# Recognizing a strand edge and its neighboring helix on a Roadblock/LAMTOR2 domain

An exposed β-strand beside a helix poses a double chemical problem. The strand offers backbone groups that need precisely aligned hydrogen-bond partners, while the helix mixes nonpolar side chains with charged ones that are costly to remove from water. A binder has to complement both surfaces at once.

The target here is a Roadblock/LAMTOR2 domain-containing protein from a Chloroflexota bacterium. The binder, a 79-residue miniprotein, pairs its third strand with the target's strand and lays its first helix against the target's helix. All structures and effects on binding are a prediction model's presumably reasonable estimates, not measurements.

Target sequence: MAQTIAAQLDKTLNDFERNVPHVQATAVVSTDGLVIASRLPSDVEEDRIGAMGAAILSISTRSGRELERGEMVRVLIEGTEGYILIRSVGEYAILVALVEKEVRLGLLFYEAKKCIQLLREIL

Starting binder sequence: DFQVIIKVHERDDKSYLLVFLYDKKTGKVLVRIYMEFNDPPDKVDPDALKDVFKLFAEFFGLKKFSVDPDSLFKFIEES

Predicted starting complex, target first:
């Protein structure tokens, strides 16, 4: 018997975190801000990562439409303490990853692409 | 006092939107946003770009913003 969808999502996020050093938090978030799955440390609130993901998706989607640039593939936000990576998972969900500034971006992008492909098969 | 700087860049059949939140008082870039889109590049409509500036001004809570027209050409040359 296959694992539950929740278990499959958790395993996929866990594998991503294990393969990429310096990932602090991950979540799969619907376009409406609902957290579908997450692996969060105690200092990251689920409602906050959900709301943040939805807001970034909204502005990136609107920007793409205004400039006629198609669908958003990836958003990387660089702050003073690290990065937020957002990638689309099909039409109605996104992967959100909070990562430290020490992350190797090439590895992050490579492993995130693999993670997205698996998430699309589950969802 | 803050300024939003937006650059559009095209490479390999993809379009990138780079957004910088700049603190004019300290001279620091507080936030850098790199957005990747999957459609081939096309010319930028100035009215559409102005609308995107408004979206980011609202997103950052700013009442005024400026467009740097040279940023588009400079970024493309540097890439």
């Amino acid at each position: 018997m296959a694992q539950t969808i929740a278990a499959q999502l958790d395993k996929t996020l866990n594998d991503f975190e294990r393969n990429v050093p310096h990932v602090q938090a991950t979540a799969v978030v619907s376009t409406d801000g609902l957290v579908i799955a997450s692996r969060l440390p105690s200092d990251v609130e689920e409602d906050r990562i959900g709301a943040m993901g939805a807001a970034i998706l909204s502005i990136s989607t609107r920007s793409g439409r205004e400039l006629e640039r198609g669908e958003m593939v990836r958003v990387l936000i660089e702050g003073t303490e690290g990065y937020i990576l957002i990638r689309s998972v099909g039409e109605y969900a996104i992967l959100v990853a909070l990562v430290e500034k020490e992350v190797r971006l090439g590895l992050l992008f490579y492993e995130a692409k693999k993670c997205i492909q698996l998430l699309r098969e589950i969802l | 006092d803050f300024q939003v700087i937006i650059k559009v860049h095209e490479r390999d059949d993809k379009s990138y939107l780079l957004v910088f939140l700049y603190d004019k008082k300290t001279g620091k870039v507080l936030v850098r946003i790199y957005m990747e889109f999957n459609d081939p590049p096309d010319k930028v409509d100035p009215d559409a770009l102005k609308d995107v500036f408004k979206l980011f001004a609202e997103f950052f809570g700013l009442k005024k913003f400026s467009v740097d027209p040279d940023s588009l050409f400079k970024f493309i040359e540097e890439s």

Each trial edits the working design, the best binder so far, and is judged against it.

## 1. Isoleucine in place of Met35

With isoleucine in place of Met35, computed binding stays about level, and methionine is retained. From the binder's third strand, either side chain touches the target's Ser60 and Val75, so a branched hydrophobic group of similar size appears to do the same job.

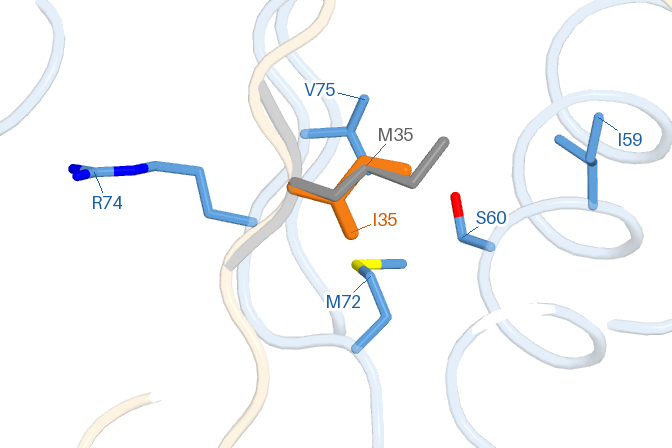
Isoleucine (orange) in place of Met35 (gray), with target residues including Ser60 and Val75 in blue. Only one of the repeated predictions is pictured each time, with dashes for its possible hydrogen bonds; the discussion ignores those that don't recur across predictions.

## 2. Tyrosine in place of Lys43

Computed binding goes up with tyrosine in place of Lys43, and the edit enters the working design. Neither residue makes steady contact with the target from this binder loop, so the contacts do not explain the gain.

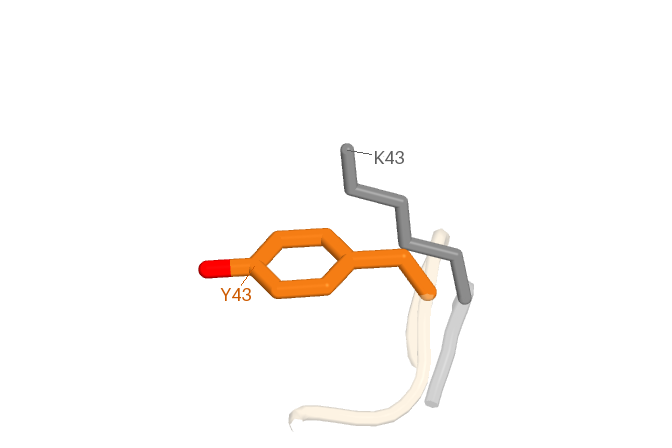
Tyrosine in place of Lys43, with no target residue near enough to show.

## 3. Leucine in place of Ile76

Leucine in place of Ile76 leaves computed binding much as it was, and the edit is set aside. The position lies in a loop near the binder's C-terminus, where neither isomer has a lasting contact with the target.

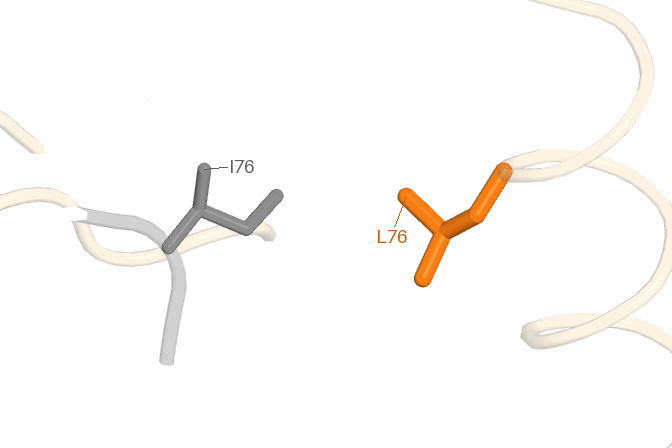
Leucine in place of Ile76, with the earlier binder superimposed on the new pose and no target residue in range.

## 4. Tyrosine in place of Val52

With tyrosine in place of Val52, computed binding goes down sharply, so valine stays. On the binder's first helix, valine nestles against the target's Ser63, Glu66 and Leu67. The variant cannot be placed on the target with confidence. A plausible reading is that the helices meet too closely to admit a large aromatic ring.

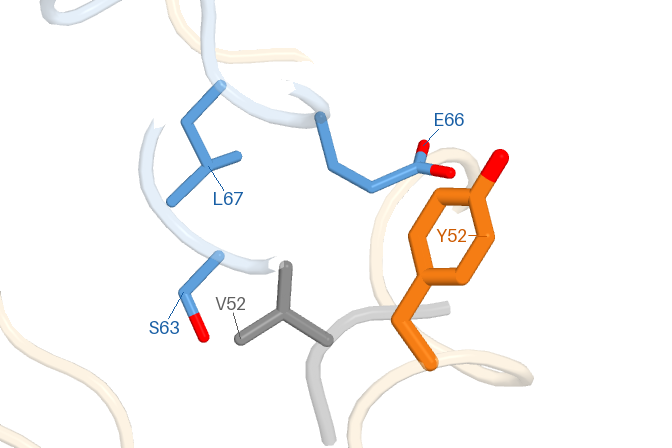
Tyrosine in place of Val52, overlaid on the earlier design's pose beside target Ser63, Glu66 and Leu67.

## 5. Arginine in place of Asp51

Arginine in place of Asp51 sends computed binding up and is carried forward. The aspartate, on the binder's first helix, holds a negative charge close to the target's Glu66. Arginine instead lies against that glutamate and forms a salt bridge with it. The gain probably comes from turning a repulsion into an attraction.

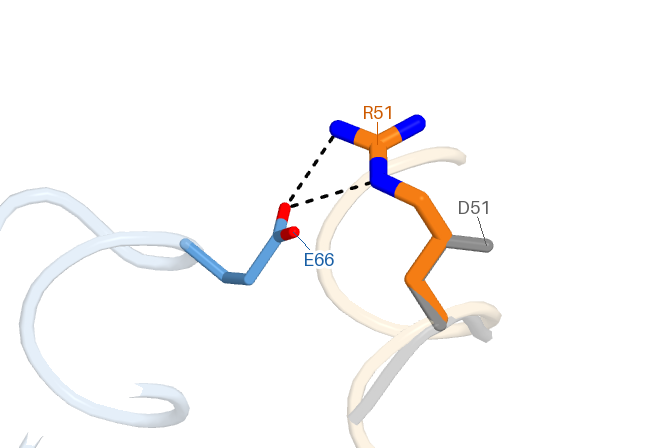
Arginine in place of Asp51, with target Glu66.

## 6. Alanine in place of Ser15

Computed binding holds steady with alanine in place of Ser15, and serine remains. This residue of the binder's second strand both touches and hydrogen-bonds to the target's Arg69, whereas alanine only touches it. The hydrogen bond seems to be worth little, perhaps because water can substitute for the hydroxyl.

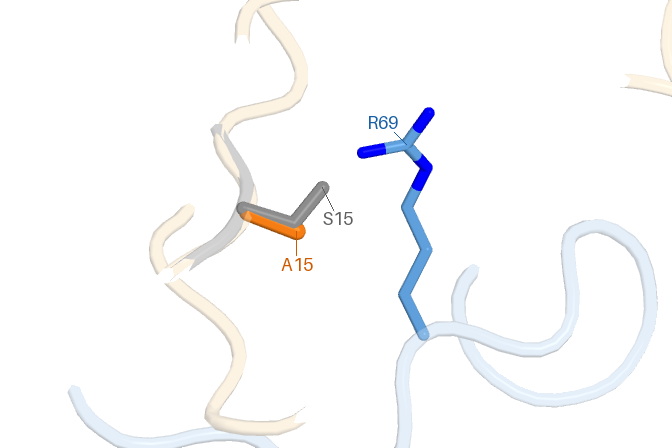
Alanine in place of Ser15, with target Arg69.

## 7. Phenylalanine in place of Leu55

Phenylalanine in place of Leu55 makes little difference to computed binding and is not adopted. From the binder's first helix, leucine rests against the target's Ile59 and Arg62. The ring preserves those contacts and also reaches target Glu66. There is apparently room for more bulk, but no reward for it.

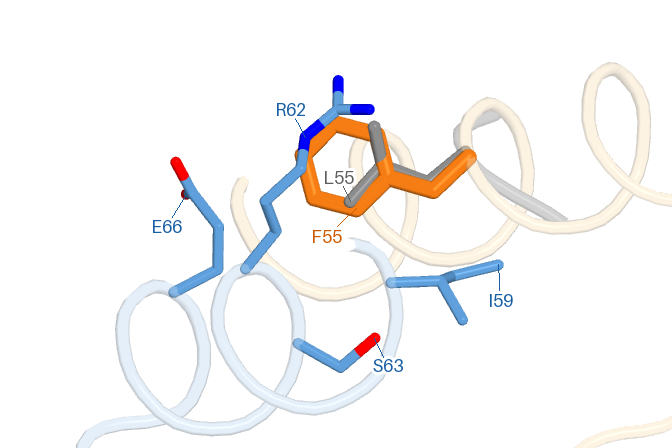
Phenylalanine in place of Leu55, with target Ile59, Arg62, Ser63 and Glu66.

## 8. Leucine in place of Ala48

With leucine in place of Ala48, computed binding goes far down, and alanine is kept. Alanine, on the binder's first helix, only grazes the target's Glu66 and Leu67. Leucine presses against Glu66, while the binder's Arg51 loses its close packing with that residue. The larger side chain may be crowding a useful neighbor.

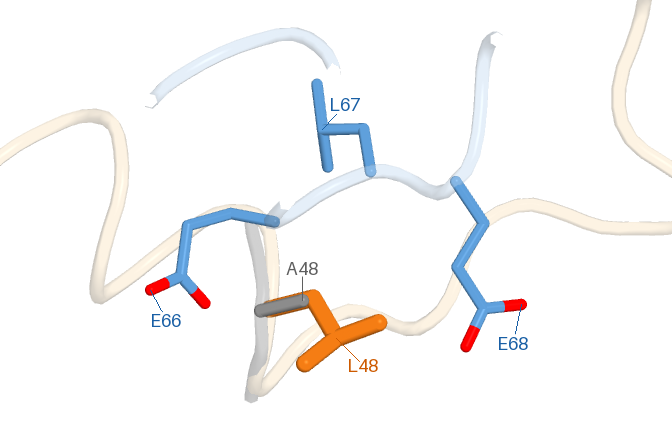
Leucine in place of Ala48, with target Glu66, Leu67 and Glu68.

## 9. Threonine in place of Met35

Computed binding goes down with threonine in place of Met35, so the working design is unchanged. Threonine still meets the target's Val75 but no longer reaches Ser60. Nearby, the binder's Phe37 trades its contacts with target Ser60 and Glu71 for Ser63. A shorter, more polar side chain probably fills this space less well than methionine or isoleucine.

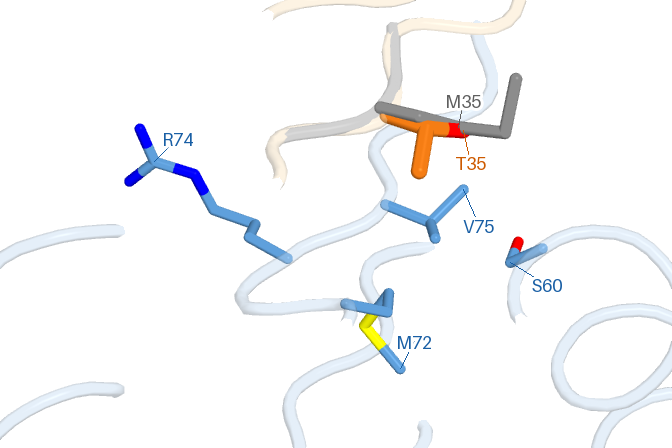
Threonine in place of Met35, with target Ser60, Met72, Arg74 and Val75.

## 10. Lysine in place of Glu10

Lysine in place of Glu10 brings computed binding down and is discarded. The glutamate, on the binder's first strand, forms a salt bridge with the target's Arg69, whereas lysine finds no steady partner. The backbone hydrogen bond from binder Asp39 to that arginine also disappears. New contacts elsewhere along the target's loop apparently fail to offset these losses.

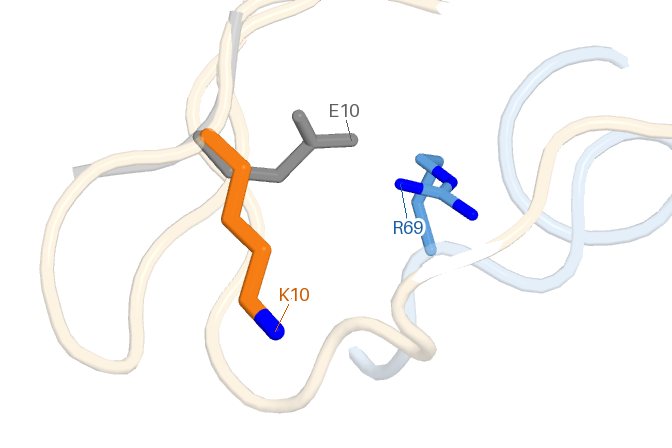
Lysine in place of Glu10, with target Arg69.

## 11. Serine in place of Ala48

With serine in place of Ala48, computed binding is essentially unchanged, and alanine stays. Serine touches the target's Glu66 and adds hydrogen bonding to it, including to its backbone, which may merely repay the cost of shedding water. Read alongside the leucine result, this suggests that small size matters more here than polarity.

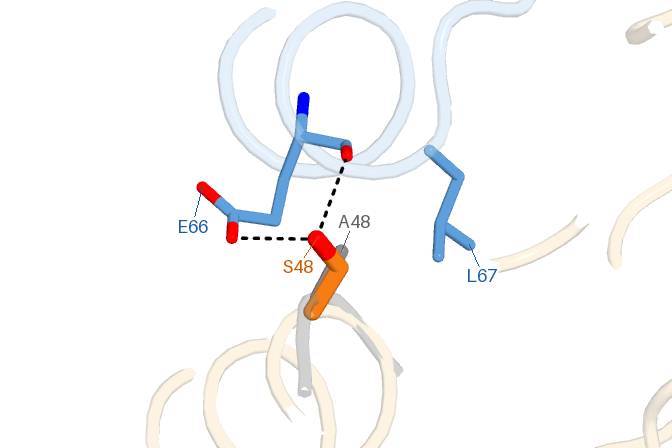
Serine in place of Ala48, with target Glu66 and Leu67.

## 12. Leucine in place of Val8

With leucine in place of Val8, computed binding goes up, and the working design takes the edit. From the binder's first strand, valine only just reaches the target's Arg69. The longer leucine settles against it, and this closer fit likely accounts for the gain. The binder's Ser15 loses its hydrogen bond to the arginine, a bond that already seemed dispensable in trial 6.

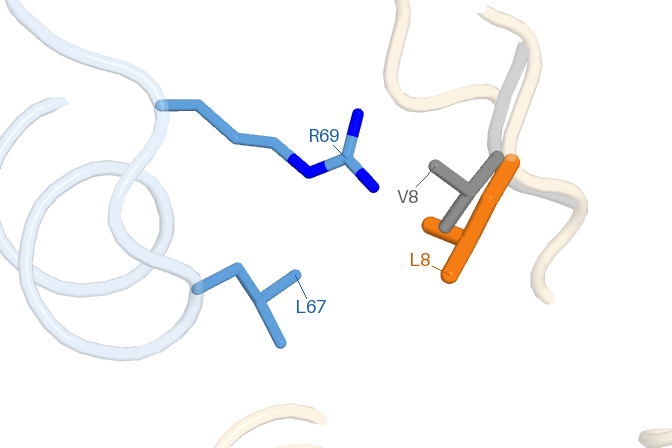
Leucine in place of Val8, with target Leu67 and Arg69.

## 13. Leucine in place of Phe59

Computed binding goes down with leucine in place of Phe59, and phenylalanine is retained. The ring extends from the binder's first helix across the target's Ala55 and Ile59. Leucine reaches only Ile59, presumably leaving part of this nonpolar patch uncovered.

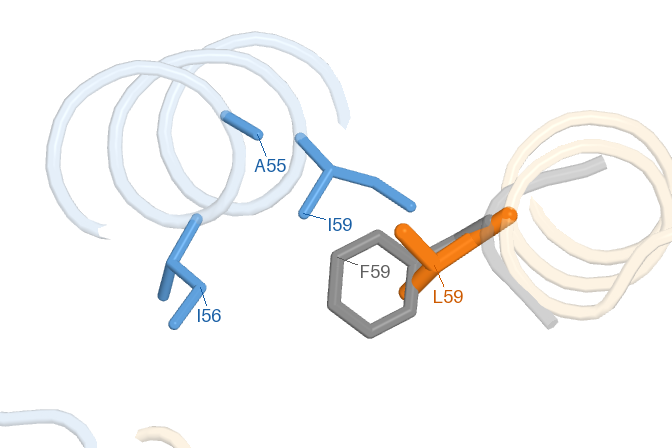
Leucine in place of binder Phe59, with target Ala55, Ile56 and Ile59.

## 14. Asparagine in place of Val52

Asparagine in place of Val52 takes computed binding down and is not kept. The amide hydrogen-bonds to the target's Ser63 and still touches its Leu67, but neither this residue nor binder Arg51 now lies snugly against target Glu66. Together with the tyrosine result, this points to a site suited to a compact, nonpolar group.

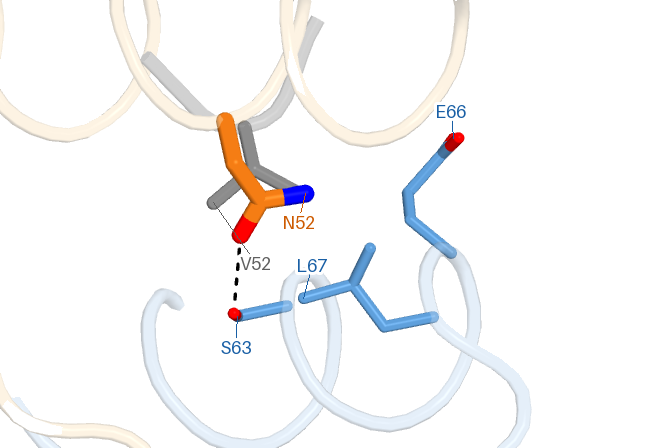
Asparagine in place of Val52, with target Ser63, Glu66 and Leu67.

## 15. Aspartate in place of Glu36

With aspartate in place of Glu36, computed binding goes down, so glutamate remains on the binder's third strand. Both acids make backbone hydrogen bonds to the target's Val73 and Arg74, and both form a salt bridge with Arg74. The shorter one, however, leans on Arg74 instead of Val73. Reach may therefore matter as well as charge, though so small a shift explains the loss only in part.

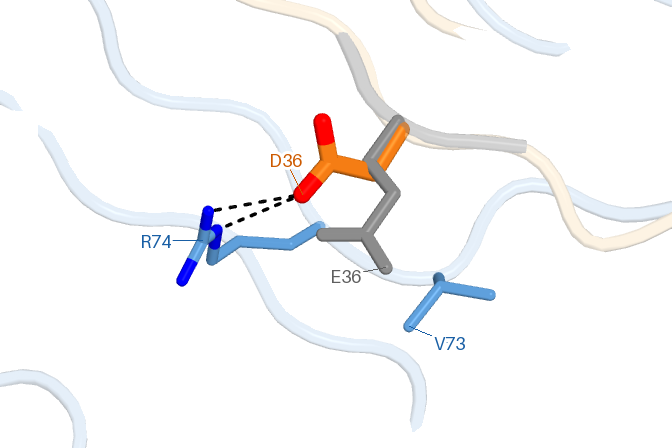
Aspartate in place of Glu36, with target Val73 and Arg74.

## 16. Leucine in place of Phe37

Leucine in place of Phe37 drives computed binding steeply down and is rejected. The ring projects from the binder's third strand to where the target's helix turns into a loop, among Ser60, Gly64, Arg69, Glu71 and Met72. With leucine, no reliable bound arrangement emerges. Glycine's lack of a side chain may leave a hollow that a broad, flat ring fills better.

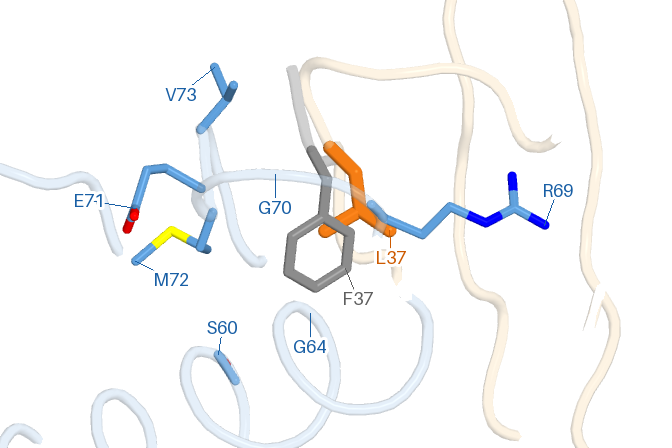
Leucine in place of Phe37, with target residues including Ser60, Gly64, Arg69, Glu71 and Met72.

## 17. Alanine in place of Phe37

Computed binding goes down a long way with alanine in place of Phe37, and phenylalanine again stays. Alanine touches the target's Arg69 and Met72 but falls short of Ser60, Gly64 and Glu71. Since both smaller nonpolar residues fare so poorly, the ring's volume and shape are probably what count.

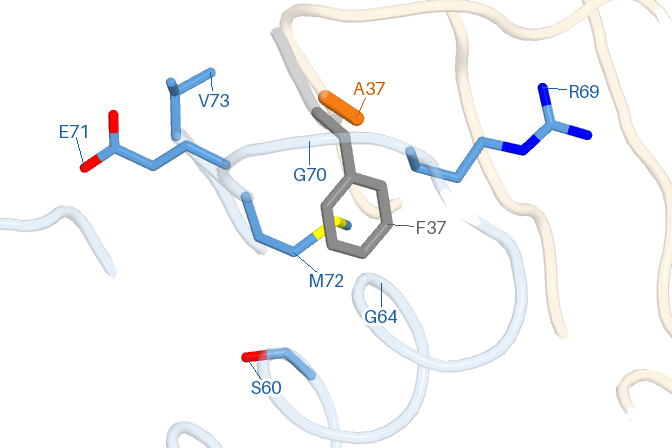
Alanine in place of Phe37, with target residues including Ser60, Gly64, Arg69, Glu71 and Met72.

## 18. Phenylalanine in place of Met35

With phenylalanine in place of Met35, computed binding goes down, and the edit is dropped. The ring keeps the contacts with target Ser60 and Val75 and adds Ile59, so the contacts alone do not explain the decline. The variants at this position together suggest a preference for a medium-sized, nonaromatic hydrophobic side chain.

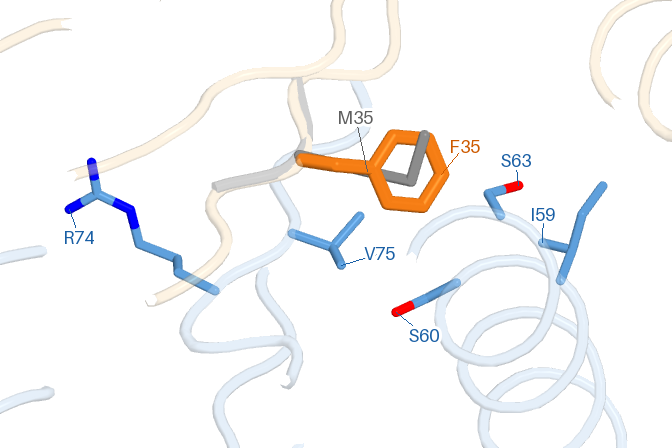
Phenylalanine in place of Met35, with target residues including Ile59, Ser60 and Val75.

## The resulting design

The best design is the one from trial 12. It carries leucine in place of Val8, tyrosine in place of Lys43 and arginine in place of Asp51, and its computed binding is far above that of the start.

Final binder sequence: DFQVIIKLHERDDKSYLLVFLYDKKTGKVLVRIYMEFNDPPDYVDPDALKRVFKLFAEFFGLKKFSVDPDSLFKFIEES

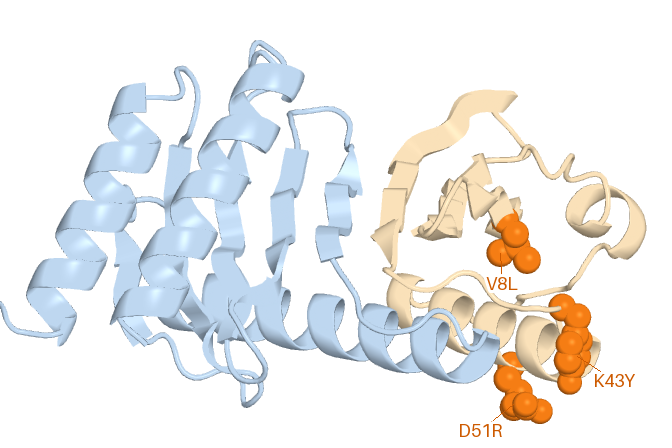
The final complex, with the target in pale blue, the binder in pale orange and the side chains that differ from the start as orange spheres.

## What this target wants from a binder

Along the target's strand, the predictions favor backbone pairing through binder Arg32, Tyr34 and Glu36, with salt bridges from Arg32 to target Glu78 and from Glu36 to target Arg74. On this binder strand, they prefer methionine or isoleucine at 35, glutamate over aspartate at 36, and especially the phenylalanine ring at 37.

Against the target's helix, they favor a small residue at binder position 48, compact nonpolar valine at 52 and phenylalanine at 59, while 55 accepts leucine or phenylalanine. The target's Glu66 is best met by arginine at 51, and its Arg69 by glutamate at 10 and leucine at 8. Tyrosine at 43 is also favored, for no reason evident in the contacts.

The changes to avoid, by the same predictions, are bulk at 48 or 52, a polar amide at 52, a short polar or bulky aromatic group at 35, smaller side chains at 37 or 59, and like charges facing the target's Glu66 or Arg69.